Substitutions in a minibinder against a DUF86 protein

The target was a DUF86 domain-containing protein from Euryarchaeota.

Target sequence: MVLADKEVMSTLISELNNAMDALNDIISEGETEFMANRHLRGSAKYHFLVAIESVLDLSNHLITQNKWRLPENYADIFLVISENGIIKKEEAEHLGEMARFRNRLVHQYWKVDDAIIWEILVNDRLDITNYADKILDFLKTPFY

Starting binder sequence: SEEERRRRHALNLGNAKAVVKDIEGLPREERLAIVEAYRDLLLGKDPDNPALQAFFAEAIAELQ

Co-folded model of the target and the binder:
């Protein structure tokens, strides 16, 4: 039995979906526009942060509600989720790399190559929504 | 609750340690600026965390 507060989950999923819509719009502009327009790059960084924070928050909500192992850091949150059977270890390790990347985006003094940001947005952003879908599918059989 | 507070304190401390480890390859001046910015961010969200306060004080002193 996995415990989750429906209002907390719904709020976090709504925040995630809004951030992903914005990222999809930015990616549809294409790499050339992304590289040429600092406002698109700034918006992409912001919305990626919101998306990652939303999945970190809903994951930590589950961990806390079910009193699972205390994560050592934000990246470890996904390993705790995998230990409880929701995702495979390989997926958890990949999501952990995105959480570490999020830490780099928060700090104005960490230099992040814009081409690397573009590659992550194009290739990896859907892993966030795939993960959120797996969480929601797992919760469709709640117990009291 | 007390358990939720303890979990939050430990997680924020652990993430602070992970960030300091991730920046070890940067020049000292950049590492100091990042650590100070992250201290302000995390202690703004979690101000009554003595272990986190001590960690950042020690990390910053080492970089100065």
């Amino acid at each position: 039995m996995v415990l989750a507060d429906k209002e907390v989950m719904s709020t976090l999923i709504s925040e995630l979906n809004n951030a992903m819509d914005a990222l999809n719009d930015i990616i549809s502009e294409g790499e050339t526009e992304f590289m040429a327009n600092r406002h698109l790059r700034g918006s992409a960084k912001y919305h990626f942060l919101v998306a990652i924070e939303s999945v970190l928050d809903l994951s930590n909500h589950l961990i806390t509600q079910n009193k699972w192992r205390l994560p050592e850091n934000y990246a470890d949150i996904f390993l705790v989720i995998s230990e409880n059977g929701i995702i495979k270890k390989e997926e958890a390790e990949h999501l952990g790399e995105m959480a570490r990347f999020r830490n780099r985006l928060v700090h104005q003094y960490w230099k992040v190559d814009d081409a690397i940001i573009w590659e992550i947005l194009v290739n990896d952003r859907l892993d966030i929504t795939n993960y959120a879908d797996k969480i929601l599918d797992f919760l469709k059989t709640p117990f009291y | 609750s007390e358990e939720e507070r303890r979990r939050r304190h430990a997680l924020n401390l652990g993430n602070a340690k992970a960030v300091v480890k991730d920046i070890e390859g940067l020049p000292r001046e950049e590492r100091l600026a990042i650590v100070e910015a992250y201290r302000d961010l995390l202690l703004g969200k979690d101000p009554d965390n003595p272990a986190l306060q001590a960690f950042f004080a020690e990390a910053i002193a080492e970089l100065q």

All structures and effects described here were computed, and none was measured experimentally.

Trial 1 made L11R in the starting design, the initial reference, and the substitution was predicted to be very harmful. On the binder's first helix, L11 had rested against target P71, N73 and Y74. With arginine there, the binder could not be placed reliably, suggesting that a long, charged side chain suited this proline and tyrosine surface poorly.

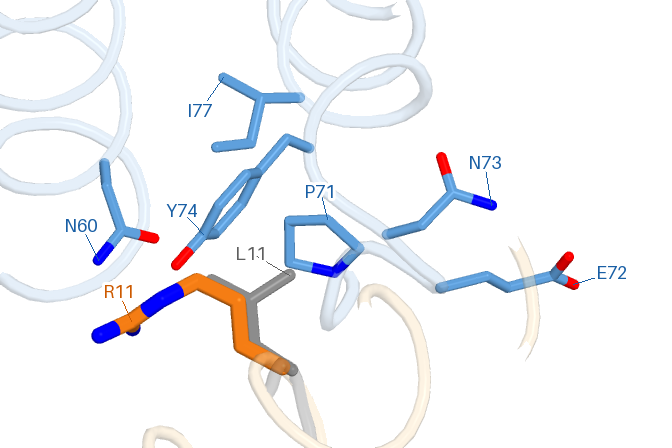
L11R laid onto the earlier pose, with the old side chain gray, the new one orange and target residues, including P71, N73 and Y74, blue. In every panel, a dashed line is a polar contact in that particular model; the text follows the consensus of the predictions, so the two can differ.

In trial 2, L11A/E30D made binding far less likely, by the model, and gave no dependable complex. Alanine removed most of the leucine's packing surface, whereas E30, on the binder's second helix, had only grazed target K111. Position 11 was therefore the likelier cause, although the two substitutions were not separated.

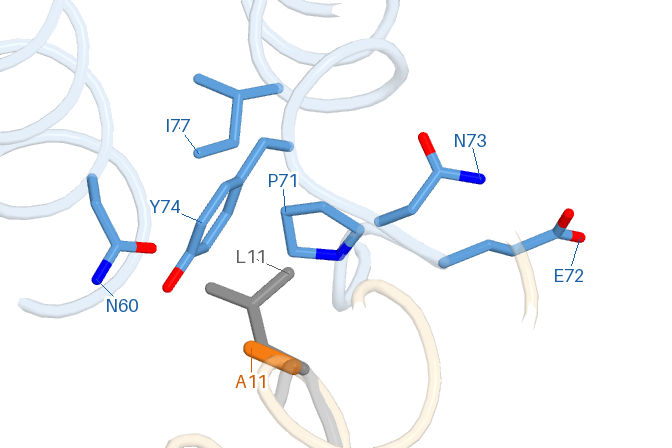
L11A laid onto the earlier pose, beside target P71, N73 and Y74.

E4N, in trial 3, was predicted to be harmless but no improvement. The shorter side chain, early in the first helix, gave up most of the glutamate's contact with target T64. Elsewhere, binder K45 gained a salt bridge to target E53, and binder V19 lost contact with target W110. These changes may have offset one another, and the reference was kept.

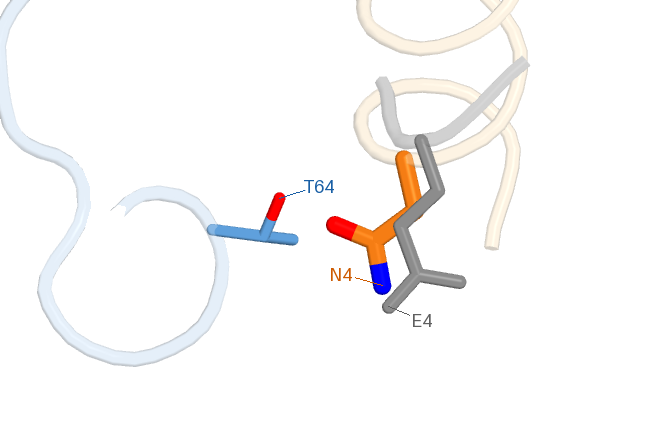
E4N beside target T64.

Trial 4 combined N15V/A37D, which was expected to reduce affinity sharply. Binder N15 had lain against target Y74 and hydrogen-bonded to its backbone, a bond that a valine side chain cannot make. Binder A37 had just reached target H107, and aspartate added charge and bulk there. No trustworthy complex emerged, and either substitution could have been responsible.

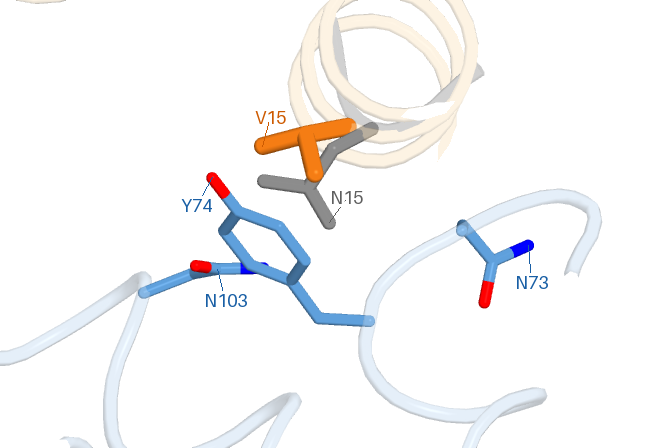
N15V laid onto the earlier pose, near target N73, Y74 and N103.

With R7G/E30R in trial 5, the design was much less likely to bind, by the model. Binder R7 had hydrogen-bonded to the backbone of target W68 and leaned on target L70. Glycine can do neither and tends to loosen a helix, which may explain why the binder's placement became uncertain. The charge reversal at binder position 30 could also have contributed.

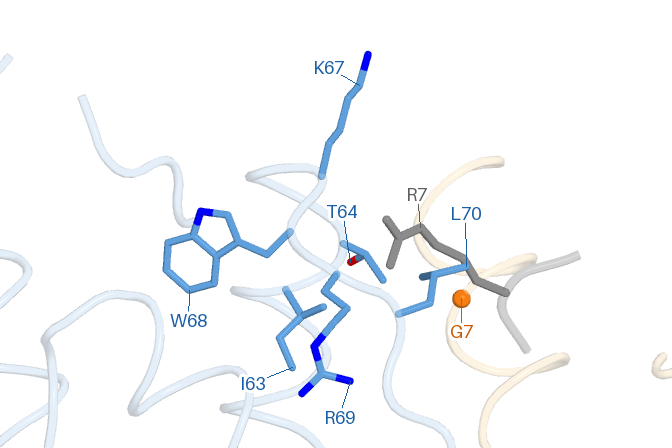
R7G with target T64, K67, W68 and L70.

Trial 6 introduced I34P/Y38N in the second helix, and the pair was predicted to be very helpful. Binder I34 had contacted target H107, Y109 and W110, of which proline kept H107 and W110. Binder Y38 had also lain against H107, whereas the smaller asparagine only brushed target R102, N103 and V106. Binder N15, L26 and A37 gained contacts with target N73, W110 and H107, respectively, although binder V19 left W110. Removing bulk may have let the helices settle more closely, but this trial alone could not assign the credit. This design became the reference.

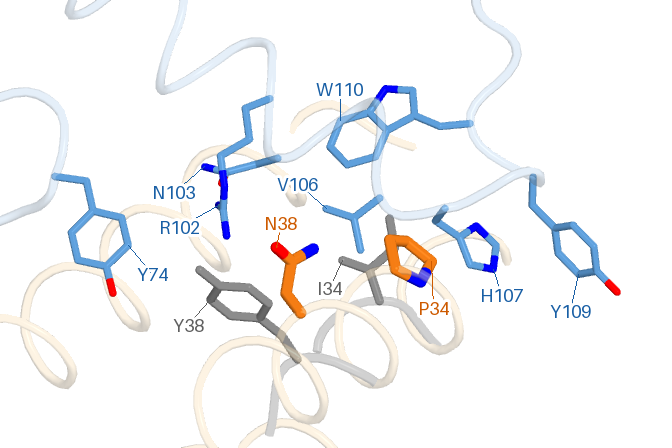
I34P/Y38N among target R102, N103, V106, H107, Y109 and W110.

Against that reference, R7P/N38L in trial 7 was expected to reduce affinity greatly. Proline removed the arginine that reached target W68 and L70, and it probably strained the first helix as well. Leucine put a hydrophobic group near the polar target residues R102 and N103. Without a credible bound structure, neither explanation could be checked.

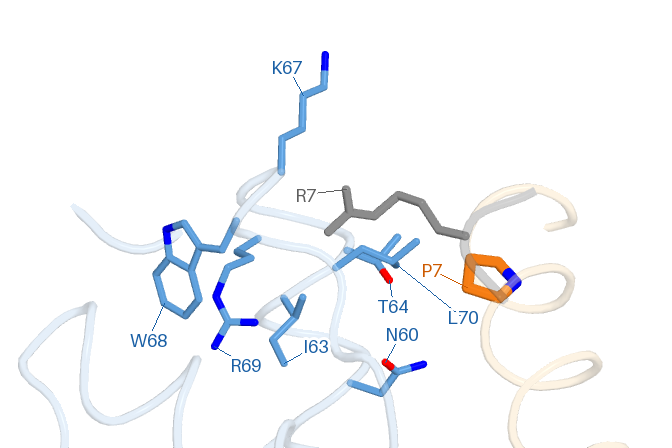
R7P near target T64, K67, W68 and L70.

Trial 8, A33S/K45H, was predicted to be harmful. Serine at binder position 33 gained a hydrogen bond to target H107 but lost the alanine's contact with target Y109. Further along the second helix, K45 had formed salt bridges with target E53 and D57, whereas histidine touched and hydrogen-bonded to E53 alone. A shorter, mostly neutral residue plausibly served this acidic patch less well, though the serine's share was unknown.

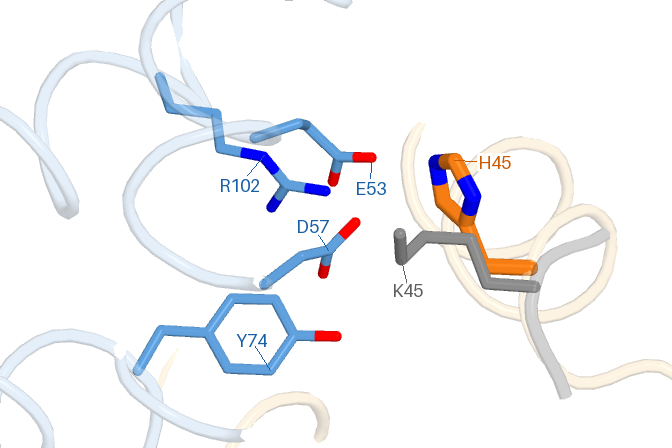
K45H with target E53, D57, Y74 and R102.

By the model, L42F in trial 9 left the design far less likely to bind. The leucine, on the second helix, had touched target Y74, but phenylalanine met target H107 instead. The first helix changed partners too: binder N15 and A18 lost target N73, and binder I23 lost target W110. Binder N15 now hydrogen-bonded to target N103, and binder V19 reached target H107 and Y109. The larger ring apparently favored a different, poorer fit.

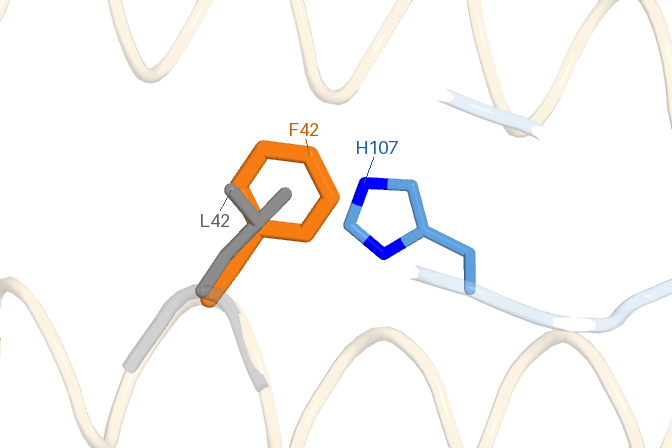
L42F beside target H107, with the old binder laid onto the new pose.

G14S followed in trial 10 and was predicted to be strongly harmful. G14, in the binder's first helix, had made only glancing contact with target E72 and N73, yet the serine variant had no well-defined position on the target. The helix may have passed too close to this target loop to leave room for a side chain.

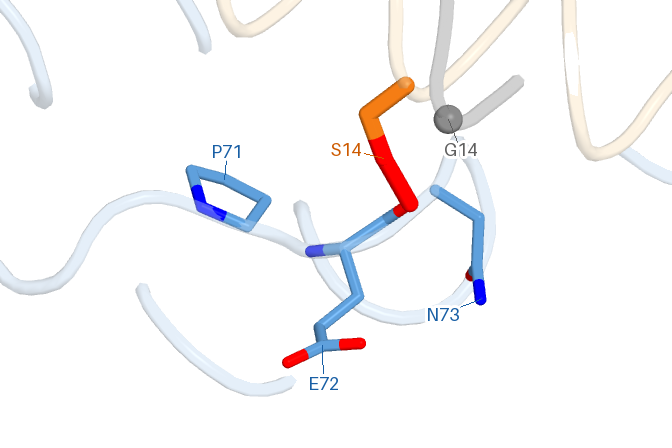
G14S next to target P71, E72 and N73.

Trial 11 tested G14V, for which a large reduction in affinity was expected. Again, the binder could not be placed with confidence. A small polar residue and a branched hydrophobic one had now fared alike opposite target E72 and N73, pointing to lack of space more than to polarity.

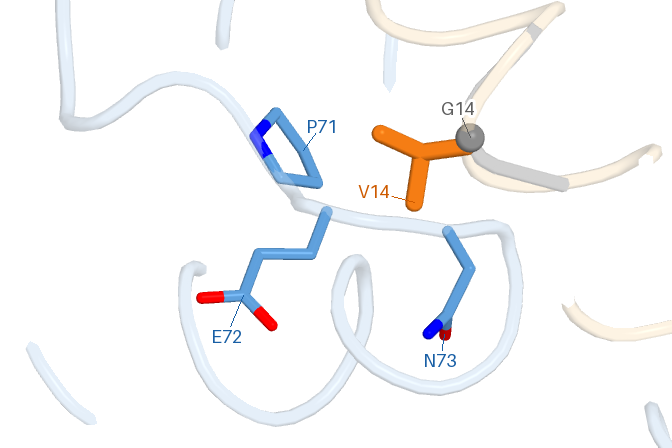
G14V laid onto the earlier pose, next to target P71, E72 and N73.

In trial 12, N15E was expected to enhance affinity substantially. Glutamate preserved both the packing against target Y74 and the hydrogen bond to its backbone. It gave up contact with target N73 and added a salt bridge to target R102. Its extra length and negative charge probably allowed this one first-helix residue to link two parts of the target surface. N15E joined I34P/Y38N in the reference.

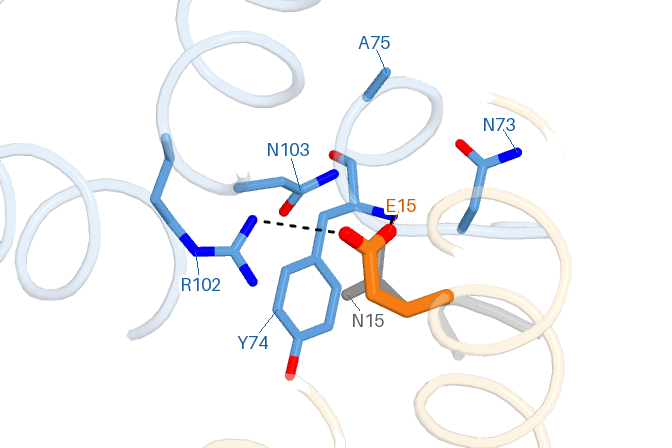
N15E with target N73, Y74 and R102.

L11F, in trial 13, made binding much less likely, by the model. Phenylalanine retained target P71, N73 and Y74 and added E72, but the binder shifted. Binder E4 left target T64, and the hydrogen bonds from binder R7 and N12 to target W68 and Y74 disappeared. New ones, from binder E15 to target E72 through their backbones and from binder N38 to target H107, evidently did not compensate. Accommodating the ring seemed to unseat the start of the first helix.

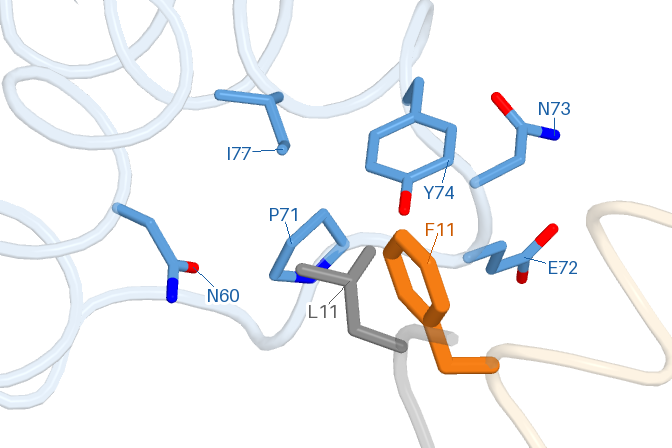
L11F against target P71, E72, N73 and Y74.

Trial 14 paired E15N/K45V and was predicted to be severely harmful, with no convincing complex. Restoring asparagine removed the charge that paired with target R102, while valine could replace neither the lysine's salt bridge to target E53 nor its hydrogen bond to target Y74. This variant differed from the trial 6 design only by K45V, and that design had docked with N15 in place, so the lysine appeared to matter in its own right.

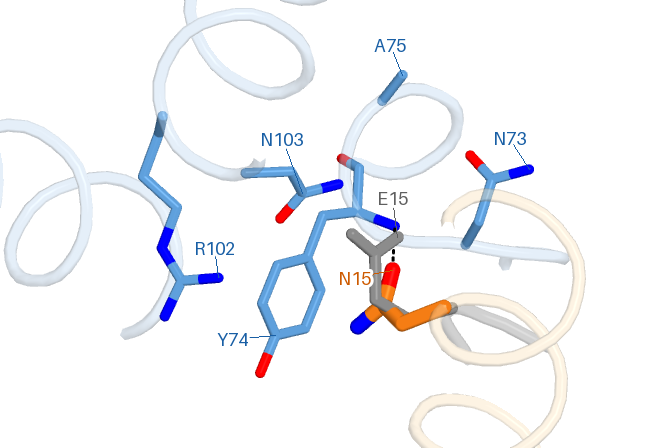
E15N near target N73, Y74 and R102.

For L11M in trial 15, the expectation was reduced affinity. Methionine kept target P71, N73 and Y74 and also reached target N60 and I77. Across the interface, however, binder A33 lost target Y109 and binder L41 lost target V106. Touching more residues locally did not make a better design, perhaps because the compact, less flexible leucine seated the whole binder better.

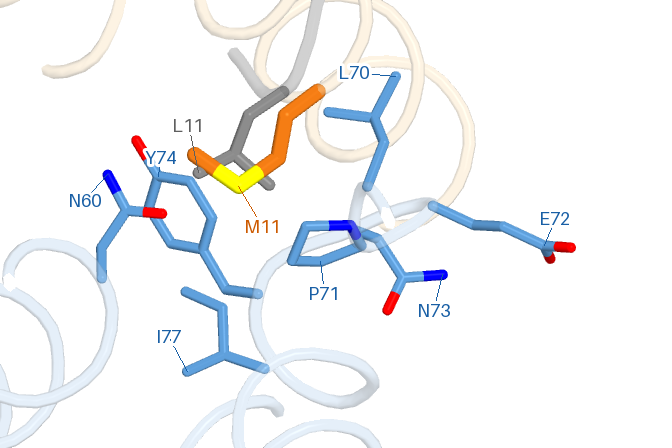
L11M among target N60, P71, N73, Y74 and I77.

Trial 16 made A33R, which was predicted to be harmless, with no real gain. The contact from this second-helix position moved from target Y109 to H107, and the new charge formed no salt bridge. Tolerance of so large a change suggested room around the site. The reference retained alanine.

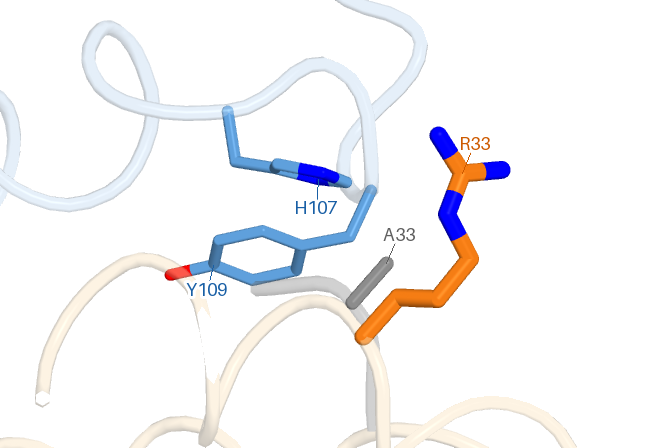
A33R beside target H107 and Y109.

With P34I in trial 17, the design was about as likely to bind as the reference, by the model. Isoleucine lay against target H107 as proline had. Binder I23 and L26 lost target W110, and binder L41 lost target V106, at no evident cost. Since the proline was dispensable here, Y38N probably supplied most of the gain in trial 6. The reference kept P34.

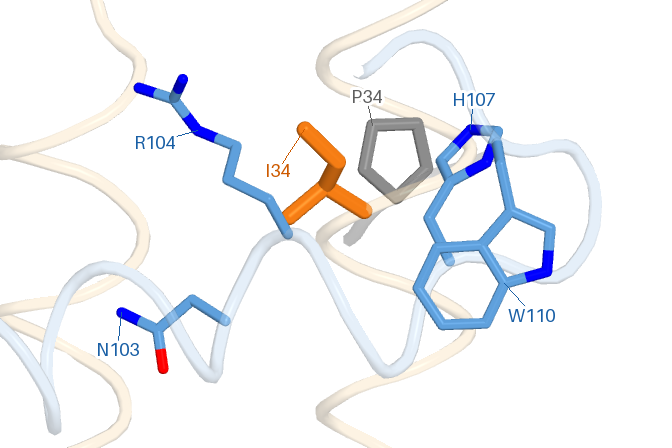
P34I with target N103, R104, H107 and W110.

The best design overall was that of trial 12, which carried N15E/I34P/Y38N and was far more likely to bind than the starting design, by the model.

Final binder sequence: SEEERRRRHALNLGEAKAVVKDIEGLPREERLAPVEANRDLLLGKDPDNPALQAFFAEAIAELQ

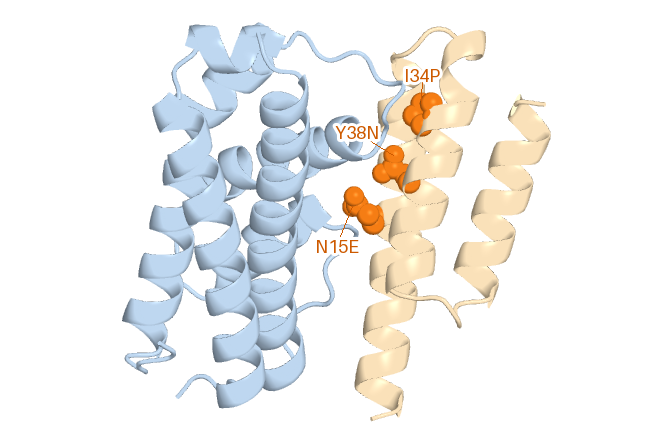
The final complex, with the target pale blue, the binder pale orange and the side chains of N15E/I34P/Y38N as orange spheres.

The predictions favored a binder whose first helix fitted closely along the target from W68 to Y74. That meant leucine at binder position 11, glycine at 14, and glutamate at 15 to engage both the target's Y74 backbone and R102. Binder R7 and N12 supplied hydrogen bonds to target W68 and Y74, although R7 was changed only in pairs and N12 was never varied. On the second helix, the preferred residues were asparagine over tyrosine at 38, leucine at 42 against target Y74, and lysine at 45 facing the acidic target E53. Binder positions 4, 33 and 34 each tolerated an alternative.

The predictions argued against adding a side chain at binder position 14, putting an aromatic ring at 11 or 42, using a charged or longer residue at 11, and giving up the charge at 15 or 45. Around target Y74, they favored side chains that fitted the existing space and met complementary charges over those that merely reached more surface.